# Mutational variants of a nanobody against a YecA family protein

The target was a YecA family protein from Ignavibacteriota; the sequence modelled may be only one domain of it. The binder was a nanobody, a single antibody domain that meets its target mainly through three loops, CDR1, CDR2 and CDR3. Structures and outcomes alike were computed, so the binding effects described here may differ from what experiments would show. Residues are numbered sequentially along each chain, not by an antibody scheme.

Target sequence: MNTPLTLEDRLALAERMDDLMDEVDAGWSVPVMEGFFMALALAPEPPDVSAWIGEAVPTASLTPEEATSLTSLVMQLHTDVHDFLHNEDSEWVPLFAHTEPMDTALTALGFVQGMEHFAKVQWKMFTKEHAKTASTIRTVADYALEDGKVSADQFEIAEKKFMECVFEVVAFG

Starting nanobody: QVQLVESGGGLVQAGGSLRLSCAASGSDLSSFYAGWYRQAPGKQRELVAAIFMGTFISYADSVKGRFTLSRDNAKNTVYLQMNSLKPEDTAVYYCNVYASSSYWGQGTQVTVSS

Co-folded model of the target and the binder:
Amino acid sequence: MNTPLTLEDRLALAERMDDLMDEVDAGWSVPVMEGFFMALALAPEPPDVSAWIGEAVPTASLTPEEATSLTSLVMQLHTDVHDFLHNEDSEWVPLFAHTEPMDTALTALGFVQGMEHFAKVQWKMFTKEHAKTASTIRTVADYALEDGKVSADQFEIAEKKFMECVFEVVAFG
Amino acid sequence: QVQLVESGGGLVQAGGSLRLSCAASGSDLSSFYAGWYRQAPGKQRELVAAIFMGTFISYADSVKGRFTLSRDNAKNTVYLQMNSLKPEDTAVYYCNVYASSSYWGQGTQVTVSS
Repeated sequence: MNTPLTLEDRLALAERMDDLMDEVDAGWSVPVMEGFFMALALAPEPPDVSAWIGEAVPTASLTPEEATSLTSLVMQLHTDVHDFLHNEDSEWVPLFAHTEPMDTALTALGFVQGMEHFAKVQWKMFTKEHAKTASTIRTVADYALEDGKVSADQFEIAEKKFMECVFEVVAFG
Repeated sequence: QVQLVESGGGLVQAGGSLRLSCAASGSDLSSFYAGWYRQAPGKQRELVAAIFMGTFISYADSVKGRFTLSRDNAKNTVYLQMNSLKPEDTAVYYCNVYASSSYWGQGTQVTVSS
């Protein structure tokens, strides 16, 4: 049985992935991974792991030992997020709950992009039938674009509702 | 510190083609998200095409089959090949890249005459 990553494990992973993005222009941030993995957990036909793992973990830039270690951690995170969305008894929370509000925006961006790519029909139907909830999720994601179209006040209100809105998508099925 | 240089816009007849380029300068681009948006007069900015997490490409329904997004990491550049252009494609096209922060280009005008 694999044990869920601890908060310390996830913070250390997040720091290492951010360092890799700076060092070799590759790899994904953990907040983005978590949002993407939420979308995969909802997708009727999620991609095979081989389609994305090489972009998430830039193994060619790593020793074999570190590549194996980071890949194992990312795969466990993928499982932890899936279990979080599908098991009501989970005490897991997204990493942004322990960091900063911009990480919520990044998680929302990963979620929206994952939904649009791998759950497009479901997302389109949800957006039509639950437009306000979908707009709230989109507002949080759009804040990450930093184009000034989402004010700090709008973001603050929307980001506090983000996970409630995600669970509405989960319930929509 | 990161600057995006857009090029390739202009005037073209309907049915024609243009290739937009967005080159990053100032530092190496580390990106999980890069894309093209467009804004026509009096309309909201809309997503045209994006590459997400390095590998996943999506397109607006209105451009599928006509536009192709690509990225050349060695040149730190994102491209939008626009074929079979229509007058309704007329807009200012903006490059957007997310790395450690979000960066936007200044926009390039595309005008498609009938």

## The target site and the starting interface

The site combined a greasy helical surface with an acidic rim. Target residues Val32, Phe36, Leu106, Leu109, Ala144 and Leu145 supplied nonpolar surface, and Trp28 added an aromatic ring from a loop. Around them lay the target's Asp22, Asp25, Glu55, Glu146 and Asp147, all acidic.

In the starting model, binder Phe32 (CDR1) sat against target Val32, Leu106 and Leu109, while binder Tyr33 (CDR1) touched target Leu145. From CDR2, binder Phe52 covered target Gly110 and Gln113, and binder Met53 reached target Trp28, Val32 and Phe36, its backbone hydrogen-bonding to Trp28. Binder Phe56 lay among target Trp28, Phe36, Trp52, His117 and Phe118. Binder Asp28 (CDR1) stood near target Asp25, two like charges close together.

## Y98H

When Y98H was put into the binder, its affinity for the target was predicted to rise, and the variant became the best design so far. Tyr98, in CDR3, had rested on target Leu106. The histidine turned to target Glu146 instead, with a hydrogen bond and close contact. A polar ring that can carry positive charge plausibly suits an acidic neighbour better than tyrosine does.

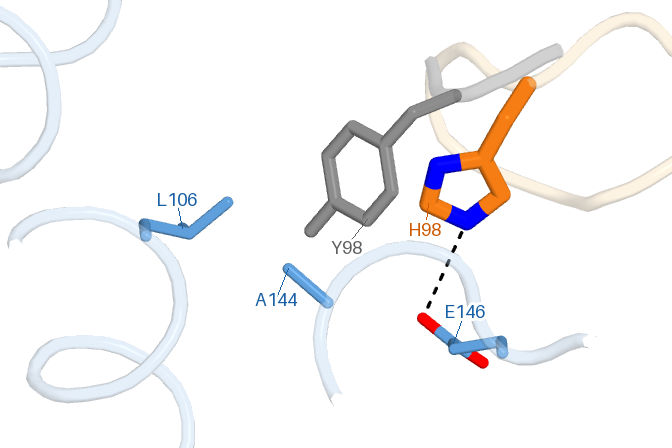
Close-up of Y98H, with the old side chain in gray, the new one in orange and target residues Leu106, Ala144 and Glu146 in blue. Each close-up shows one of several predicted models, with close polar atoms joined by dashes; some don't hold up in repeat predictions, and the text doesn't count them.

## F32K/M53Y

Variant F32K/M53Y was predicted to be strongly affinity-lowering, and the best design so far stood. Phe32 had filled a nonpolar patch formed by target Val32, Leu106 and Leu109; Met53 had spanned target Trp28, Val32, Phe36, Gly110 and Gln113. The model of the double mutant was too uncertain for its new contacts to be read. Lysine's charge probably sat poorly on the greasy patch, but the two mutations cannot be separated here.

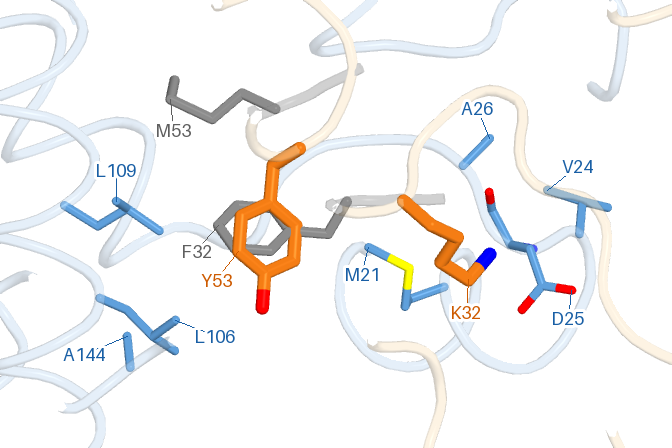
Close-up of F32K and M53Y, with the variant laid onto the earlier design's pose and target residues including Leu106, Leu109 and Ala144 drawn.

## M53V

On my reading of the predictions, M53V was a loss for binding, and a large one; the variant was set aside. This time position 53 changed alone. Methionine had reached across target Trp28, Val32, Phe36, Gly110 and Gln113, whereas the valine model gave no dependable placement. Valine is just as nonpolar but shorter, so lost reach is a likely reason.

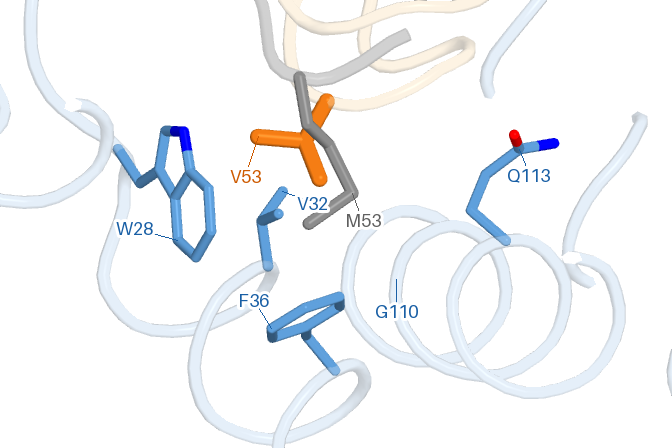
Close-up of M53V, with target residues Trp28, Val32, Phe36, Gly110 and Gln113.

## F32L/G54S

F32L/G54S could be thought of as a neutral change, with predicted binding about the same, and the best design so far was kept. Leu32 still covered target Leu106 and Leu109 but gave up Val32. In CDR2, Ser54 settled against target Glu55, which Gly54 had only grazed. Leucine, also large and nonpolar, probably served the patch nearly as well as phenylalanine, although the serine could have masked a small cost.

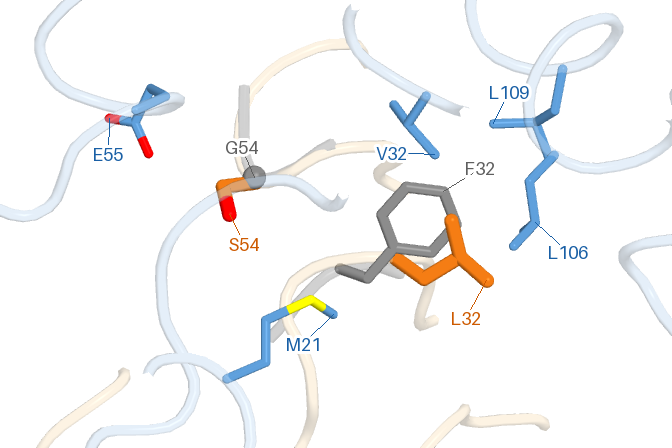
Close-up of F32L and G54S, with target residues Met21, Val32, Glu55, Leu106 and Leu109.

## D28G

According to the structural model, D28G increased binding to the target, and it was carried forward. Asp28 had placed a negative charge beside target Asp25. Glycine made only slight contact there, so the gain probably came from removing repulsion rather than from any new attraction.

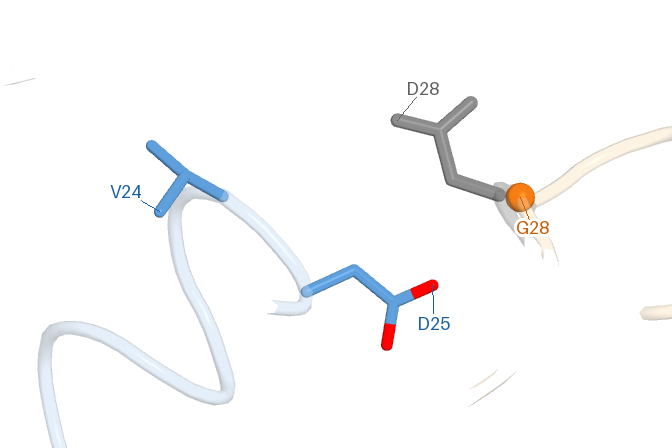
Close-up of D28G, with target residues Val24 and Asp25.

## G28N/F32I

When G28N/F32I was put into the binder, predicted affinity for the target held at about the same level, and the best design so far was unchanged. Asn28 hydrogen-bonded to the backbone of target Val24, and its own backbone bonded to target Asp25. Ile32, meanwhile, left target Val32, Leu106 and Leu109 for Met21. New polar contacts may have offset lost nonpolar ones, but the pair does not show each mutation's share.

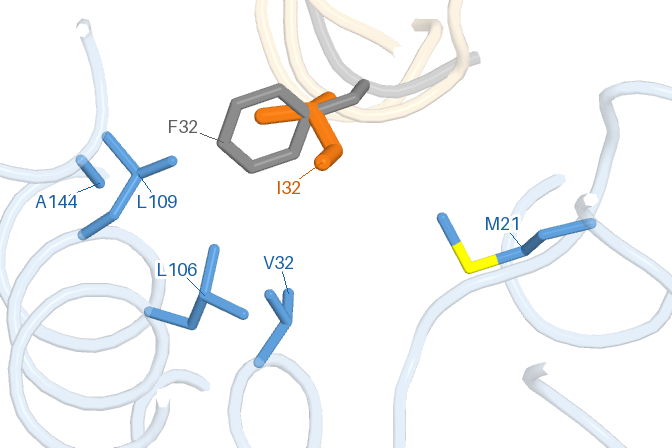
Close-up of F32I, with target residues Met21, Val32, Leu106, Leu109 and Ala144.

## S27V/S31A

Variant S27V/S31A was predicted to be affinity-enhancing and became the best design so far. Ser27 had made no steady contact, and Val27 merely brushed target Asp25. Ser31 had touched target Ala26 and hydrogen-bonded to the backbone of Gly27; Ala31 instead formed a backbone-to-backbone hydrogen bond with target Asp25. That bond may have helped, but the contacts do not fully explain the gain, nor does the pair show which mutation mattered more.

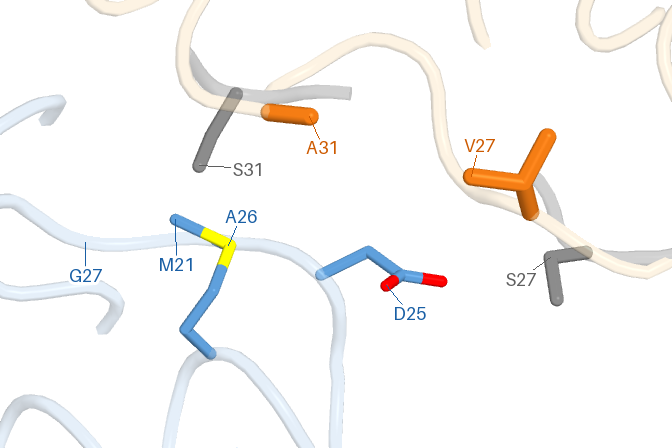
Close-up of S27V and S31A, with target residues Met21, Asp25, Ala26 and Gly27.

## V27D/G54A

In my judgement of the model, V27D/G54A was a loss for binding, predicted to be large, and it was not kept. Val27 had lain lightly near target Asp25, and Gly54 near target Glu55. No trustworthy pose emerged for the double mutant. An aspartate at position 27 would bring negative charge towards an acidic stretch, a plausible source of harm, though the alanine's part remains unknown.

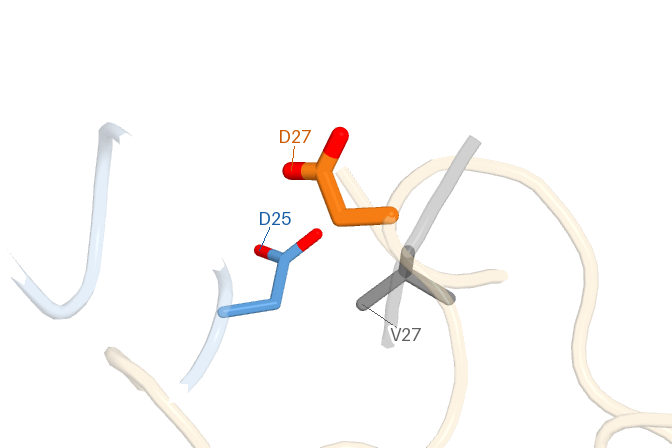
Close-up of V27D, with target residue Asp25.

## V27Y/A31F

V27Y/A31F could be thought of as a downgrade to predicted binding, a plain one, and the best design so far remained. Tyr27 touched target Asp25 as lightly as valine had. Phe31 also made only faint contact with Asp25, and the backbone hydrogen bond formed by Ala31 was gone. Two bulky aromatic rings thus gained little, and their size may have disturbed the loop.

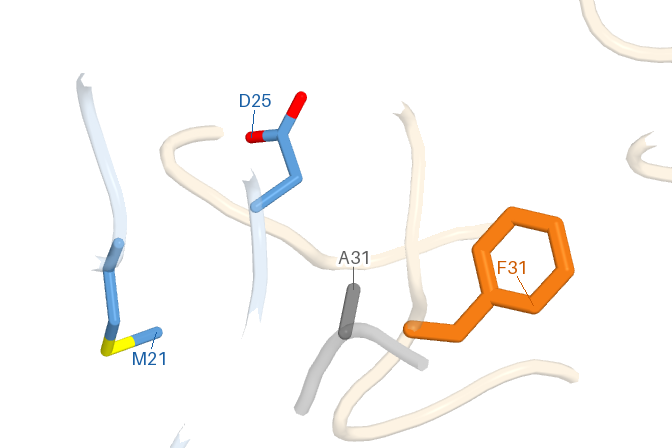
Close-up of A31F, with target residues Met21 and Asp25.

## F32H

According to the structural model, F32H decreased binding to the target, and the variant was dropped. Phe32 had by now covered target Val32, Leu106, Leu109 and Ala144. His32 kept Val32 and Leu106, added Met21 and hydrogen-bonded to target Ser29, but lost Leu109 and Ala144. Elsewhere, binder Arg71 gained a salt bridge with target Glu55, while Ala31 lost its backbone bond to Asp25. A polar ring was probably a poor exchange for a greasy one on this patch.

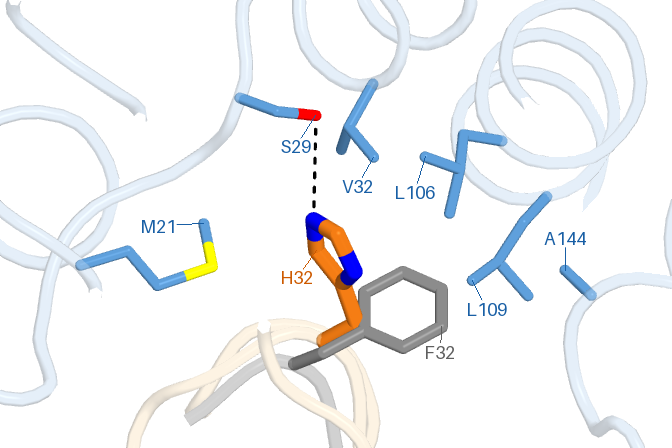
Close-up of F32H, with target residues Met21, Ser29, Val32, Leu106, Leu109 and Ala144.

## F52M

When F52M was put into the binder, predicted affinity for the target held at about the same level, so the best design so far was retained. Phe52 had touched target Leu109, Gln113 and Leu145; Met52 kept only Gln113. Binder Val27 moved into closer contact with target Asp25. Methionine is also large and nonpolar, which may be why the narrower contact cost little.

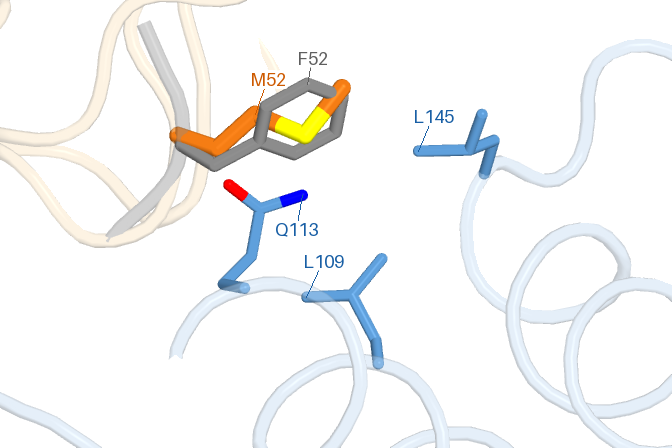
Close-up of F52M, with target residues Leu109, Gln113 and Leu145.

## G54Y

Variant G54Y was predicted to be strongly affinity-lowering and was not adopted. Gly54 had scarcely met target Glu55, whereas Tyr54 lay against target Asp25, Ala26, Gly27 and Trp28. Binder Ser30 also gained a hydrogen bond to the backbone of Asp25, but Ala31 lost its own. The added contacts do not explain so large a fall; the strain of fitting a bulky ring in place of glycine is one possibility.

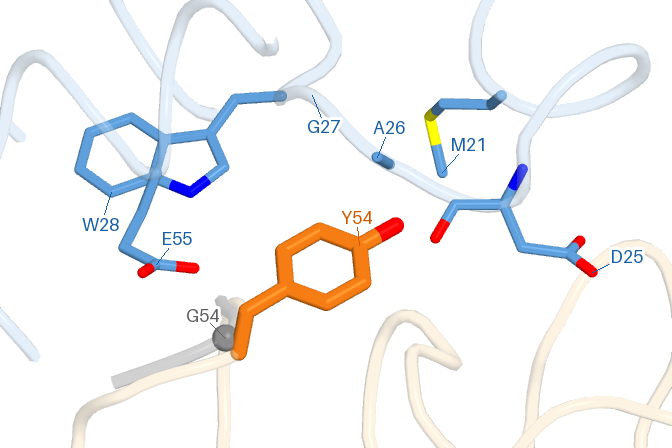
Close-up of G54Y, with target residues Met21, Asp25, Ala26, Gly27, Trp28 and Glu55.

## I57V

As I read the predictions, I57V was a non-event for binding, and the best design so far stood. Ile57, in CDR2, met target His117 through a backbone hydrogen bond, and Val57 kept it. Since the recorded contact did not involve the side chain, trimming one nonpolar residue to a similar one plausibly changed little.

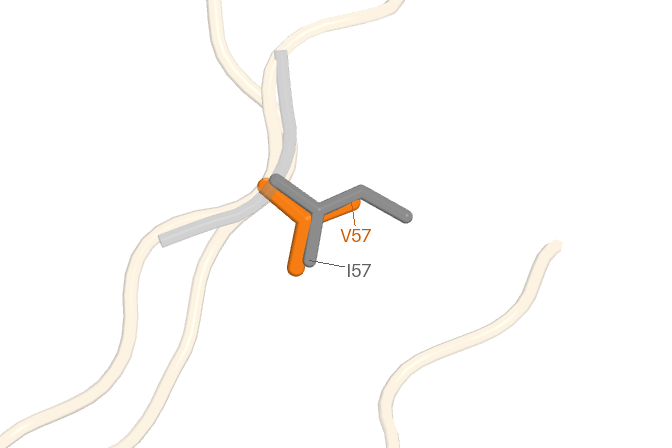
Close-up of I57V, where no target residue is close enough to be drawn.

## S30G/Y33F

S30G/Y33F could be thought of as an upgrade to predicted binding, and it became the best design so far. Gly30 still skimmed target Asp25 and Ala26 but no longer Glu55. Phe33 held the same place against target Leu145 without tyrosine's hydroxyl, a reasonable match for a nonpolar neighbour. Binder Ser100 (CDR3) also gained a hydrogen bond to target Asp22. The separate contributions remain unresolved.

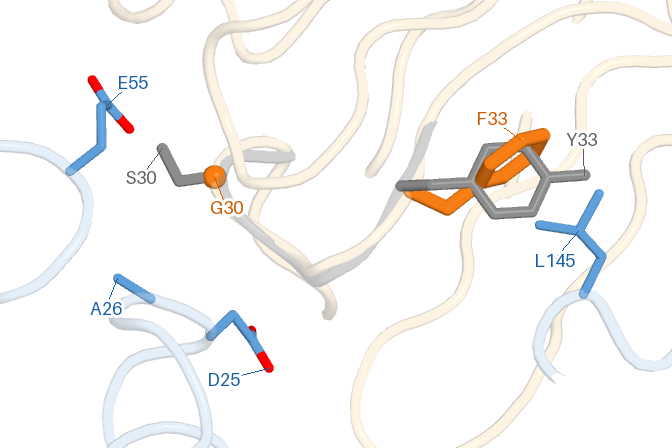
Close-up of S30G and Y33F, with target residues Asp25, Ala26, Glu55 and Leu145.

## V27R/F33Y

According to the structural model, V27R/F33Y decreased binding to the target by a large margin, and it was rejected. Arg27 formed a salt bridge with target Asp22 and lay against Asp25. Tyr33 kept Leu145 and hydrogen-bonded to its backbone, while binder Ser100 lost its bond to Asp22. On paper these contacts look favourable, so they do not account for the predicted fall.

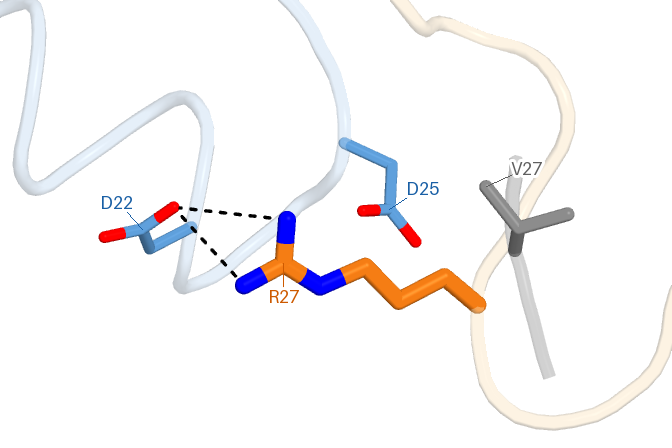
Close-up of V27R, with target residues Asp22 and Asp25.

## M53L

When M53L was put into the binder, predicted affinity for the target held at about the same level, and the best design so far was not replaced. Leu53 kept the backbone hydrogen bond to target Trp28 and the contacts with Trp28, Val32, Leu109 and Gln113, losing Phe36 and Gly110. Leucine probably retained enough nonpolar bulk to cover most of the same surface.

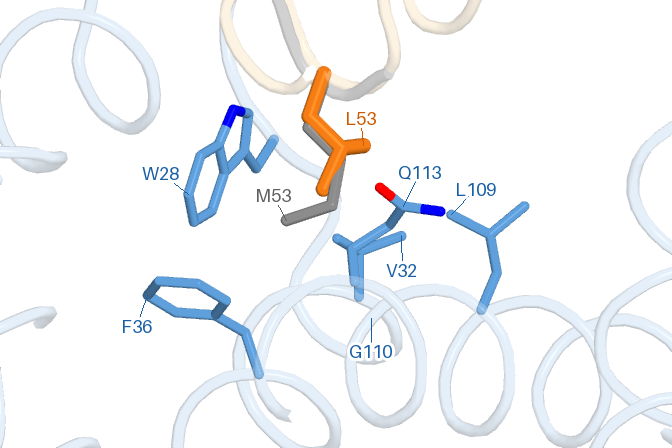
Close-up of M53L, with target residues Trp28, Val32, Phe36, Leu109, Gly110 and Gln113.

## The best design overall

The best design overall was therefore the one carrying S27V, D28G, S30G, S31A, Y33F and Y98H. It was predicted to bind far better than the starting nanobody, with a confidently modelled interface.

Final nanobody: QVQLVESGGGLVQAGGSLRLSCAASGVGLGAFFAGWYRQAPGKQRELVAAIFMGTFISYADSVKGRFTLSRDNAKNTVYLQMNSLKPEDTAVYYCNVHASSSYWGQGTQVTVSS

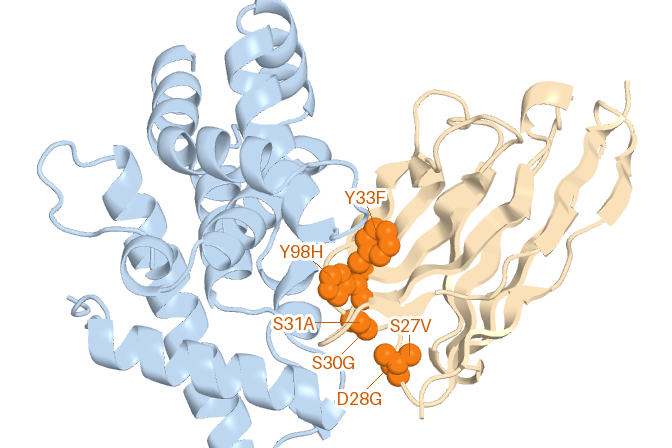
The whole final complex, with the target in pale blue, the binder in pale orange and the side chains that differ from the start as orange spheres.

## What this target wants from a binder

The predictions favoured a nonpolar core held by binder positions 32, 33, 52, 53 and 56. Position 32 wanted a greasy side chain: phenylalanine served well, leucine and isoleucine held level in paired variants, and histidine alone was worse. Position 53 needed nonpolar reach, which methionine and leucine gave and valine did not. Position 52 accepted phenylalanine or methionine. Phenylalanine at 33 suited target Leu145, though it was never tested alone. Phe56, never varied, kept its place against target Trp28, Phe36, His117 and Phe118.

Around the acidic rim, removing Asp28 helped, and His98 found a partner in target Glu146. Positive charge was no guarantee, however: Arg27 gained a salt bridge in a pair that fared far worse. Small residues at 30 and 31 appeared in improved pairs, and tyrosine at 54 was strongly disfavoured. The predictions thus advise against negative charge beside target Asp25, polar replacements for Phe32, a shortened residue 53 and bulk at position 54. They also caution that a longer list of contacts does not by itself mean better binding.